# Fitting a minibinder to serine O-acetyltransferase

A binder at this site has to cover exposed hydrophobic side chains without stranding the polar groups among them. Strands, loops and a short helical stretch present aromatic and aliphatic surfaces beside backbone groups that need hydrogen bonds, whether from water or from protein. The target is serine O-acetyltransferase from Ruegeria arenilitoris, and the binder is a 65-residue helical miniprotein.

Target sequence: MTDAIENKSQQRPETAFRVFLDDWRRHRPSGIRVMWALSVYRFGRFAAKRQVWLFRKVLGFIYTTIQPTSALLGGLYLERSTKVGEEPHFMHGGNIQINPGSVIGNRVGIMHGVTLGTGPHRENQQRITPVIGDDCFLGCNCSILGGVTIGDRSVVSANSLVISDVPPDSVAIGVPAKVVPKTLFGATK

Starting binder: MDEELLRRVREFVEERISSGEYADPESVDFDDFVEKLREYLPDYPYDPELMSVGQVFWYIYFYRR

Predicted structure:
């Protein structure tokens, strides 16, 4: 789901720089503080993947020094080990908490107050943090907890609590969330 | 989920698109959208479900990356 994006980012500095520029272009009108936090995240991943030991250590130290500014200034807790795909859109930054074990796919929109957190370990499931598919939208103040999967092109509504898997092309709404087809809201697919 | 709420929010959105008020999706700010939606549905002024349903409609009809 996010492997292709990570492979692209890991392959060349040119590719990493393009991802960085794309993030800035996408957020520029309305989210300078979130753009900063996302830039710090991307830099941290770039730094961690350097092949030259000294270069990796120096850049890693710089990342560690600047990383706290992401939460303080941008309201986005996003540690560099977290897997985030291409073209994320963080709207209305503020109190966005993403557990590092989470995986976020491509083109995911995330509103303020979103929590991706751990949940109880379920029998026959080793993952305790969420996986978010491509082209999803996470509404403000929603909580997605545990080793659940949000299928591609799905929406988690504002103020919802998701503790079970959500299929693709669906809307999860309520506390606890119930799943309905996205077409009930007028979506074509 | 409250299916009557869904119907009323859909009606609100469709009426404002057809009247031209929401003809330009980029002009539809989420906060303003929710404020006007609350005025349209005064019996739901502090209903978390109103925000949840409203945000899904706003995302589907007006959100642009």

All structures and binding outcomes here are computer predictions, not measurements. Each variant is made from the best design so far and compared with it.

## Y61W

Binder Tyr61, in helix 3, only grazes target Phe185 and Gly186. How would binding shift with Y61W?

It would probably weaken sharply. The variant has no reliable docked structure, so Tyr61 stays. Tryptophan may be too bulky here, though such slight contacts do little to explain the loss.

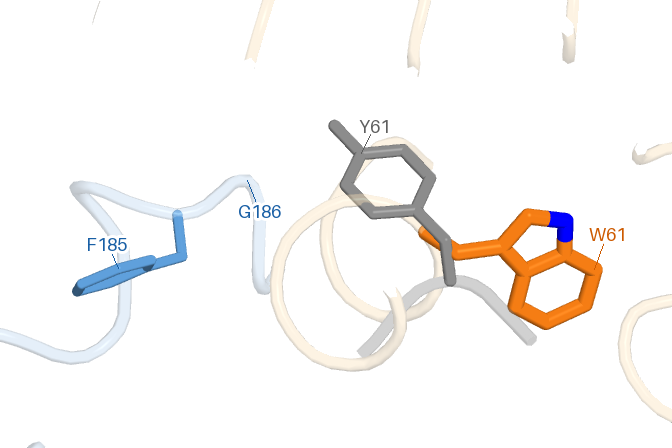
Y61W overlaid on the earlier design's pose near Phe185 and Gly186, with the old side chain gray, the new one orange and target residues blue. Throughout, dashed lines are the polar contacts of just the one model drawn; a bond that most other predictions lack is treated as absent in the text.

## V53A, F57Y and Y63D

In binder helix 3, Val53 brushes target Ile173 and Phe185, and Phe57 rests against Phe185. The binder's loop residue Tyr63 hydrogen-bonds to target His89 and lies against it and Met91. Were the binder to carry V53A, F57Y and Y63D, how would it fare?

Likely far worse, with no dependable placement on the target. Trading a packed ring for aspartate's small, charged group could be costly, but the three mutations cannot be judged separately.

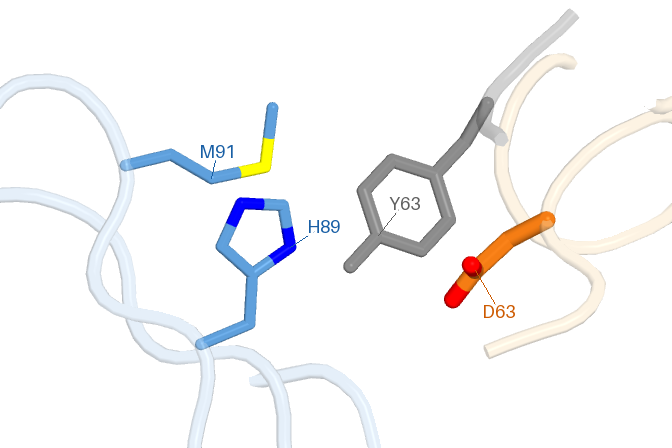
Y63D with target His89 and Met91.

## L6I

Leu6, in binder helix 1, sits against target Leu184 and Phe185. Can the L6I variant out-bind the best design so far?

No, the prediction is a tie, and Leu6 stays. Ile6 keeps Phe185 but loses Leu184, while binder Ser52 gains hydrogen bonding to target Ser157. This position appears to tolerate a differently branched hydrophobic side chain.

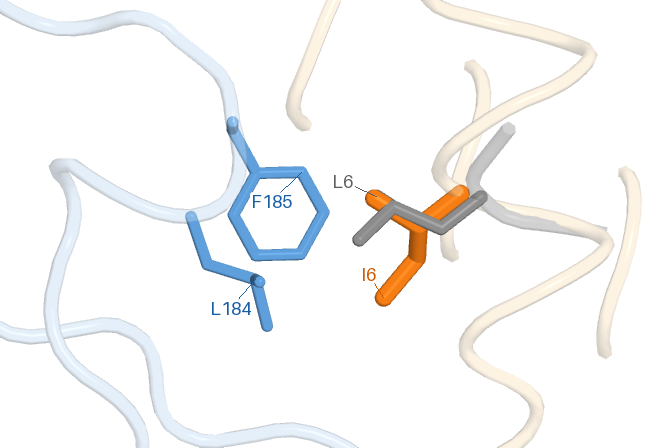
L6I with target Leu184 and Phe185.

## V56K, Y59I and I60Y

Along binder helix 3, Val56 meets target Ser157, Val171 and Phe185; Tyr59 meets Phe137 and Val155; and Ile60 meets Phe185 and Ala187. What would V56K, Y59I and I60Y do to binding?

They would likely weaken it greatly, and the binder's position becomes uncertain. Lysine would put a charge in mostly nonpolar surroundings, although reshaping the other two side chains may matter as much.

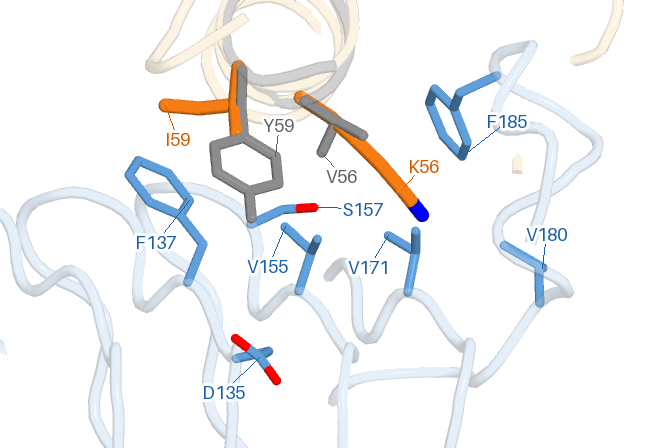
V56K and Y59I overlaid on the earlier design's pose, with target Phe137, Val155, Ser157, Val171 and Phe185.

## Q55N, Y61R and R65Q

Binder Gln55, in helix 3, lies against target Phe137, Gly139 and Ala158 and hydrogen-bonds to the backbone of Cys140 and Ala158. Binder Tyr61 skims target Phe185 and Gly186. The binder's terminal Arg65 bonds to the backbone of target Glu87 and Arg107 and leans on Arg107, near the like charge of target Arg26. How would a binder with Q55N, Y61R and R65Q compare?

It would likely do worse, and no trustworthy complex emerges. Removing Arg65 might ease repulsion at the price of its backbone bonds, but no single cause is isolated.

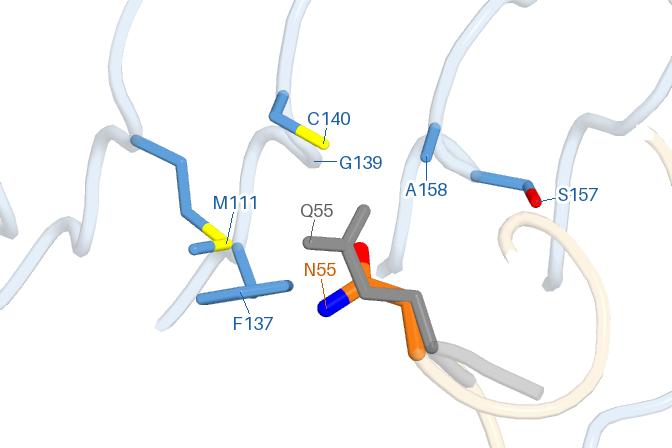
Q55N with target Phe137, Gly139, Cys140 and Ala158.

## V56Y, F57L and R65S

Binder Val56 and Phe57 both cover target Phe185, with Val56 also touching Ser157 and Val171. Binder Arg65 holds the target backbone at Glu87 and Arg107. Can V56Y, F57L and R65S together give tighter binding?

No, the variant is predicted to fall far short, without a settled binding mode. Tyrosine may crowd the space valine fills, leucine gives up aromatic contact, and serine lacks arginine's reach. Any of these could contribute.

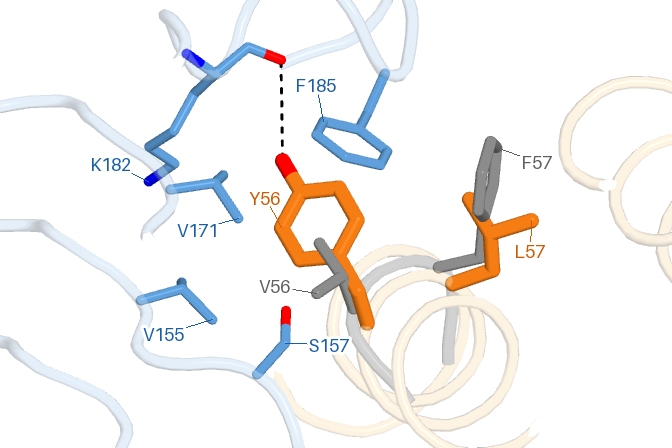
V56Y and F57L with target Ser157, Val171 and Phe185.

## P48Q

Pro48, at the start of binder helix 3, makes only glancing contact with target Asn159. How would binding respond to P48Q?

It would probably strengthen, and P48Q is carried forward. Gln48 itself hardly touches Asn159, but the backbone of binder Ser52 gains a hydrogen bond to target Ser157. Replacing rigid proline may let the helix settle differently. That bond also appears in the L6I tie, however, so it is an incomplete explanation.

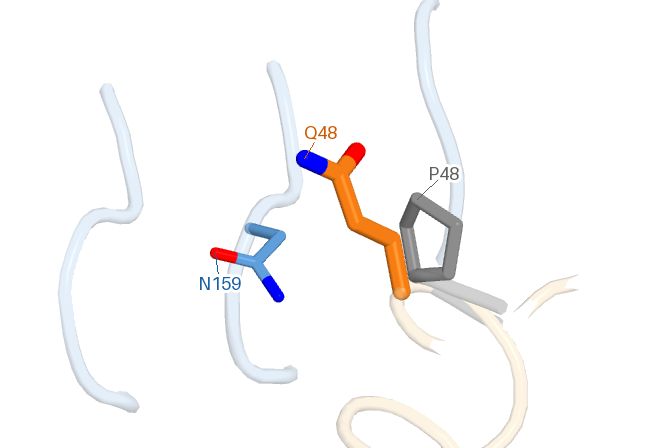
P48Q with target Asn159.

## M1I, V56K and Y63F

The binder's Met1 rests on target Ile173 and Val180, its Val56 on Ser157, Val171 and Phe185, and its Tyr63 on Met91 and its hydrogen-bond partner His89. With M1I, V56K and Y63F, how would the binder fare?

Likely much worse, with no convincing docked arrangement. Phenylalanine cannot make tyrosine's hydroxyl bond, and lysine again brings charge to a nonpolar spot. V56K now features in two large losses, though never alone.

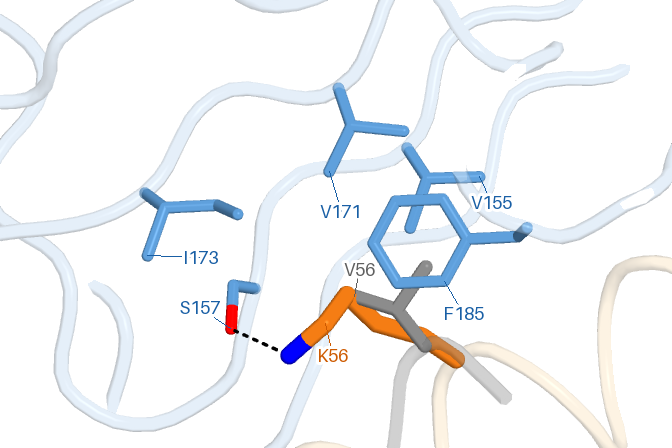
V56K with target Ser157, Val171, Ile173 and Phe185.

## Q55N

Binder Gln55 spans target Phe137, Gly139 and Ala158, bonding to the backbone of Cys140 and Ala158. Can Q55N alone out-bind the best design so far?

Yes, it is predicted to, and Asn55 joins Gln48. Asparagine keeps just the packing and backbone bond at Ala158. The shorter amide may fit with less strain, since the reduced contacts do not themselves explain a gain. The earlier loss involving Q55N therefore probably owes more to Y61R or R65Q, although that variant also had Pro48.

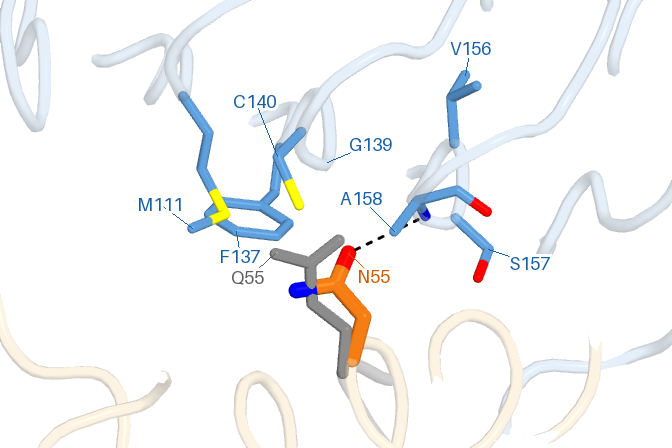
Q55N with target Phe137, Gly139, Cys140, Ser157 and Ala158.

## L6M, Q48L and N55F

Binder Leu6 contacts target Leu184 and Phe185, binder Gln48 brushes target Asn159, and binder Asn55 bonds to the target backbone at Ala158. How would binding shift with L6M, Q48L and N55F?

It would likely weaken a great deal. Met6 and Leu48 keep their predecessors' contacts. Phe55 spreads across target Met111, Phe137, Gly139, Ser157 and Ala158 but cannot make the amide's hydrogen bond. Meanwhile, binder Phe30 loses target Met111 and binder Trp58 loses target Phe137. The new ring may be displacing its neighbors, though it is not tested alone.

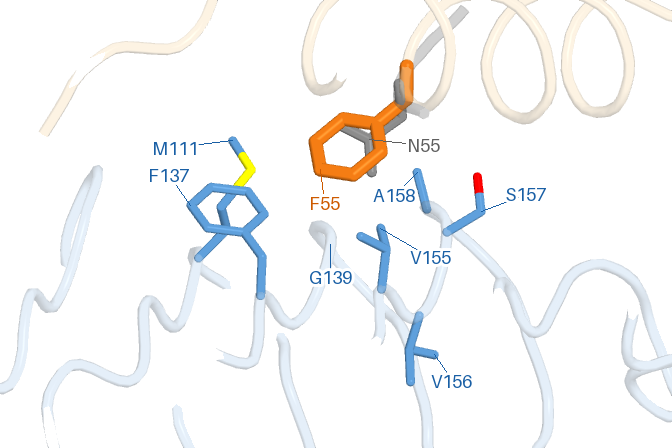
N55F with target Met111, Phe137, Gly139, Ser157 and Ala158.

## E3M, F30Y and M51E

Glu3 in binder helix 1 has no lasting target contact. Phe30 in helix 2 lies against target Met111 and Cys140, and Met51 in helix 3 skims target Cys140, Ala158 and Asn159. Were the binder to carry E3M, F30Y and M51E, how would it compare?

It would likely do better, and all three are kept. Met3 reaches target Leu184, Tyr30 preserves the old ring's contacts, and Glu51 rests on Ala158 while hydrogen-bonding to Asn159. The backbone of binder Gln48 also bonds to Asn159. Matching nonpolar with nonpolar and polar with polar plausibly helps, but the credit belongs to the set.

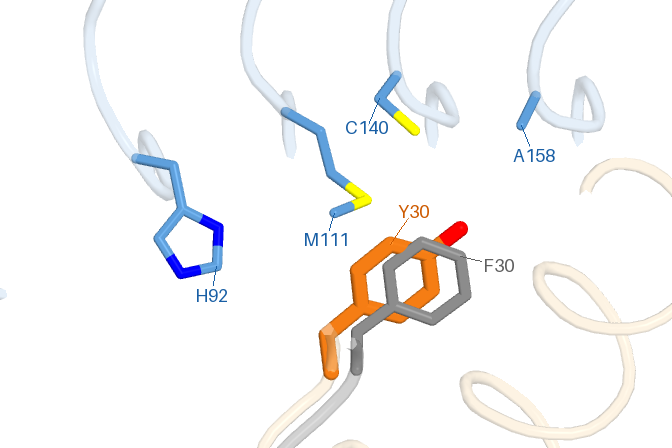
F30Y with target His92, Met111, Cys140 and Ala158.

## Y59M

Binder Tyr59 lies across target Phe137 and Val155. Can the Y59M variant bind more tightly?

No, it is expected to fall short. Met59 touches the same residues, and binder Tyr63 now also meets Phe137. A flexible chain may cover this surface less well than a flat ring.

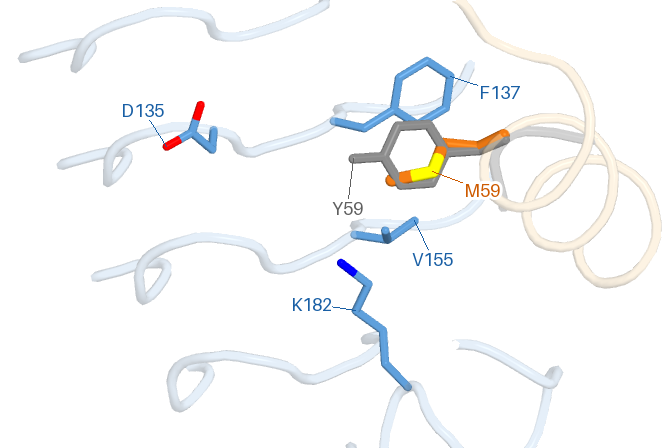
Y59M with target Asp135, Phe137, Val155 and Lys182.

## Y59E

Binder Tyr59 remains in place against target Phe137 and Val155. What would Y59E do to binding?

It would probably weaken it. Glu59 keeps both partners, and binder Tyr63 again reaches Phe137. A carboxylate suits this nonpolar patch poorly, but neutral methionine also loses, so the missing tyrosine ring is the likelier shared cause.

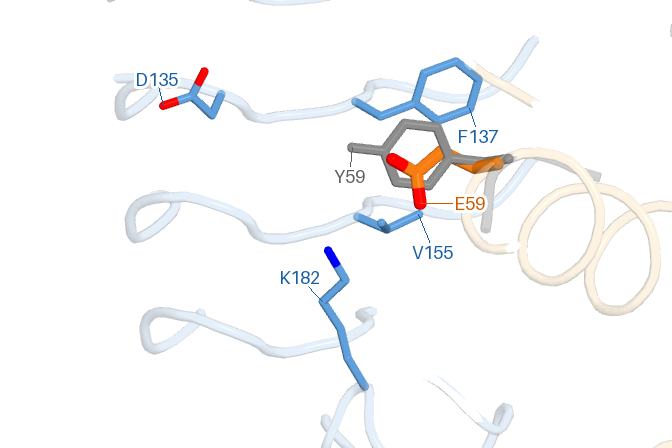
Y59E with target Asp135, Phe137, Val155 and Lys182.

## R10I, Y30V and V53L

Arg10 in binder helix 1 bonds to the backbone of target Leu184. Binder Tyr30 covers target Met111 and Cys140, while binder Val53 grazes target Ser157, Ile173 and Phe185. How would the binder fare with R10I, Y30V and V53L?

Likely far worse, and it shifts on the target. Ile10 and Leu53 both meet Phe185, but Val30 has no stable partner. Binder Met1 loses target Ile173 and Phe185, and binder Met3 loses Leu184. Binder Tyr59 and Tyr61 find new bonds to the target backbone at Asp135 and Phe185, respectively, which apparently cannot make up for the lost anchors.

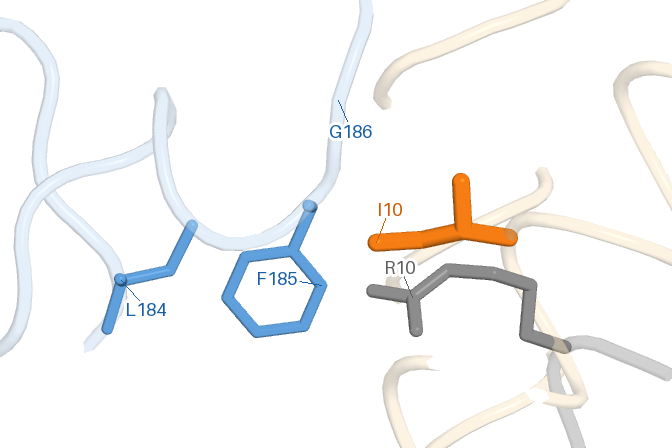
R10I with target Leu184, Phe185 and Gly186.

## Y30F, Q48P and N55Q

Binder Tyr30 contacts target Met111 and Cys140, binder Gln48 touches target Asn159 and bonds to it through its own backbone, and binder Asn55 bonds to target Ala158. Can Y30F, Q48P and N55Q, which restore the starting residues, out-bind the best design so far?

No, the prediction falls short. Phe30 keeps the ring contacts, Pro48 keeps the backbone bond, and Gln55 regains its wider reach, including the Cys140 bond. The loss agrees with the separate gains from P48Q and Q55N, leaving the value of Tyr30's hydroxyl unresolved.

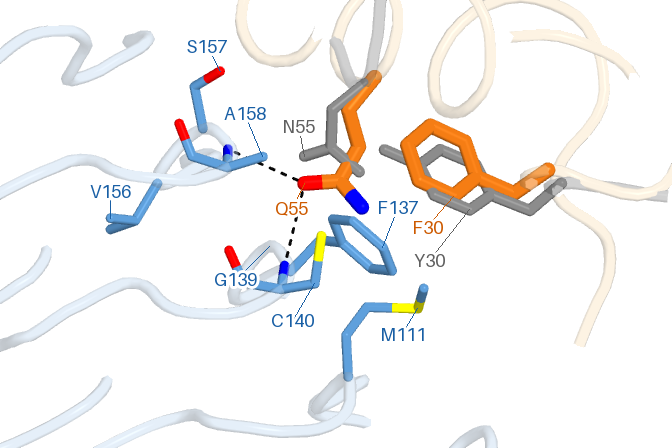
N55Q and Y30F with target Met111, Phe137, Gly139, Cys140 and Ala158.

## L6I, Y30Q and V53K

Binder Leu6 rests on target Leu184 and Phe185, and binder Tyr30 on target Met111 and Cys140. Binder Val53 lightly touches target Ser157, Ile173 and Phe185. How would binding change with L6I, Y30Q and V53K?

It would likely drop steeply, with no reliable pose. L6I alone is neutral in the starting design, so suspicion falls on the lost ring at position 30 or the new charge at 53.

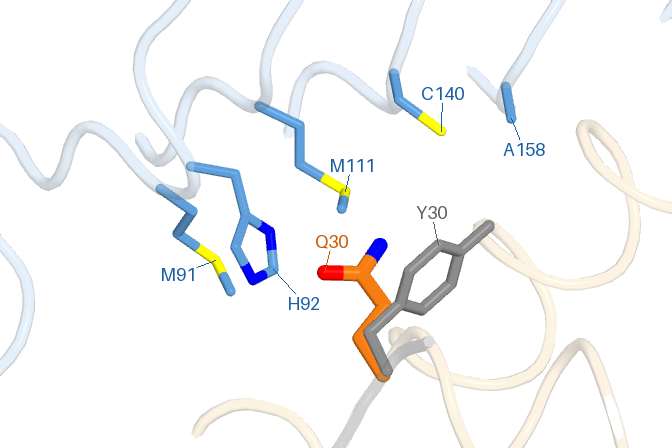
Y30Q overlaid on the earlier design's pose, with target Met91, His92, Met111, Cys140 and Ala158.

## L6F

Binder Leu6 nestles against target Leu184 and Phe185. Were the binder to carry L6F, how would it fare?

Likely on par with the best design so far, so Leu6 stays. Phe6 keeps both partners, but binder Met1 loses target Val180 and binder Met3 loses Leu184. Whatever the larger ring adds may be offset by nudging these neighbors away.

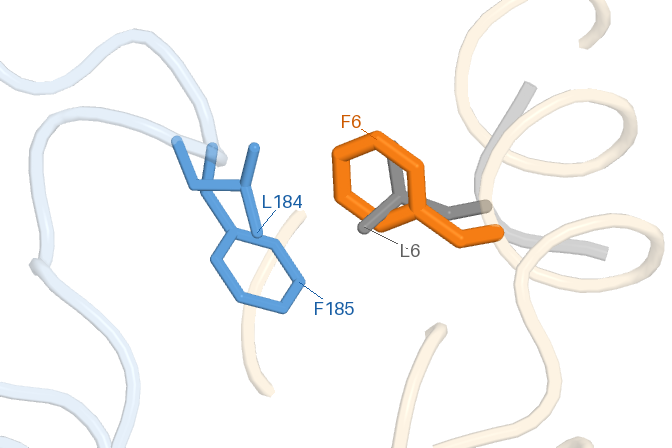
L6F with target Leu184 and Phe185.

## V53I

Binder Val53 sits just within reach of target Ser157, Ile173 and Phe185. Can the V53I variant bind more strongly?

No, it is predicted to tie, and Val53 stays. Ile53 still only brushes Ile173 and Phe185, while binder Met1 loses Phe185. The extra carbon seems to fit without adding useful packing.

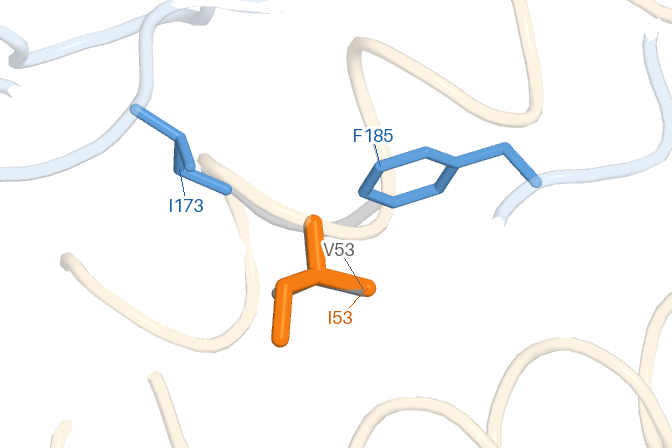
V53I with target Ile173 and Phe185.

## The best design overall

The best design carries E3M, F30Y, P48Q, M51E and Q55N. It is predicted to bind far better than the starting design, with a confidently modelled interface.

Final binder: MDMELLRRVREFVEERISSGEYADPESVDYDDFVEKLREYLPDYPYDQELESVGNVFWYIYFYRR

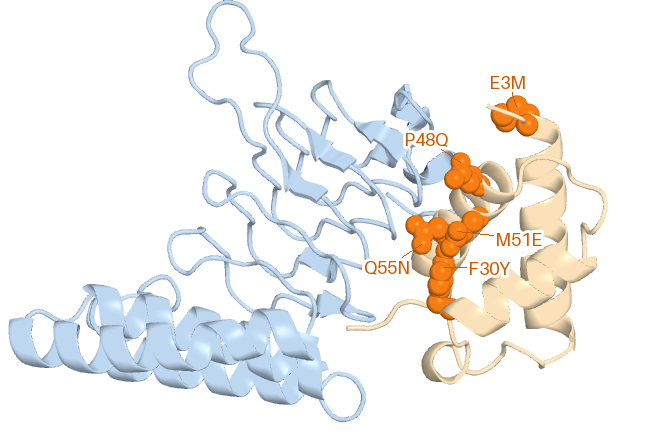
The final complex, with the target pale blue, the binder pale orange and side chains that differ from the start as orange spheres.

## What this target wants from a binder

The predictions favor hydrophobic cover for target Ile173, Val180, Leu184 and Phe185, supplied by binder Met1, Met3, Leu6, Val56 and Phe57, with Ile60 nearby on target Ala187. Binder position 6 accepts leucine, isoleucine or phenylalanine, and position 53 accepts valine or isoleucine. Aromatic rings appear to suit binder position 59, against target Phe137 and Val155, and position 30, against Met111 and Cys140. Binder Trp58 adds cover on Phe137.

Around target Ser157, Ala158 and Asn159, the predictions favor polar partners: binder Gln48, Glu51, Ser52 and Asn55. Single mutations support glutamine over proline at 48 and the shorter amide at 55. Binder Arg10, Tyr63 and Arg65 supply outlying hydrogen bonds, though none is tested alone.

The clearest things to avoid are tryptophan at binder position 61 and methionine or glutamate at 59. Combined mutations also warn, less directly, against lysine at 53 or 56, a bulky ring at 55 or 56, and losing the ring at 30 or 63. Throughout, the predictions appear to favor a side chain that fits its neighborhood over one that simply touches more of the target.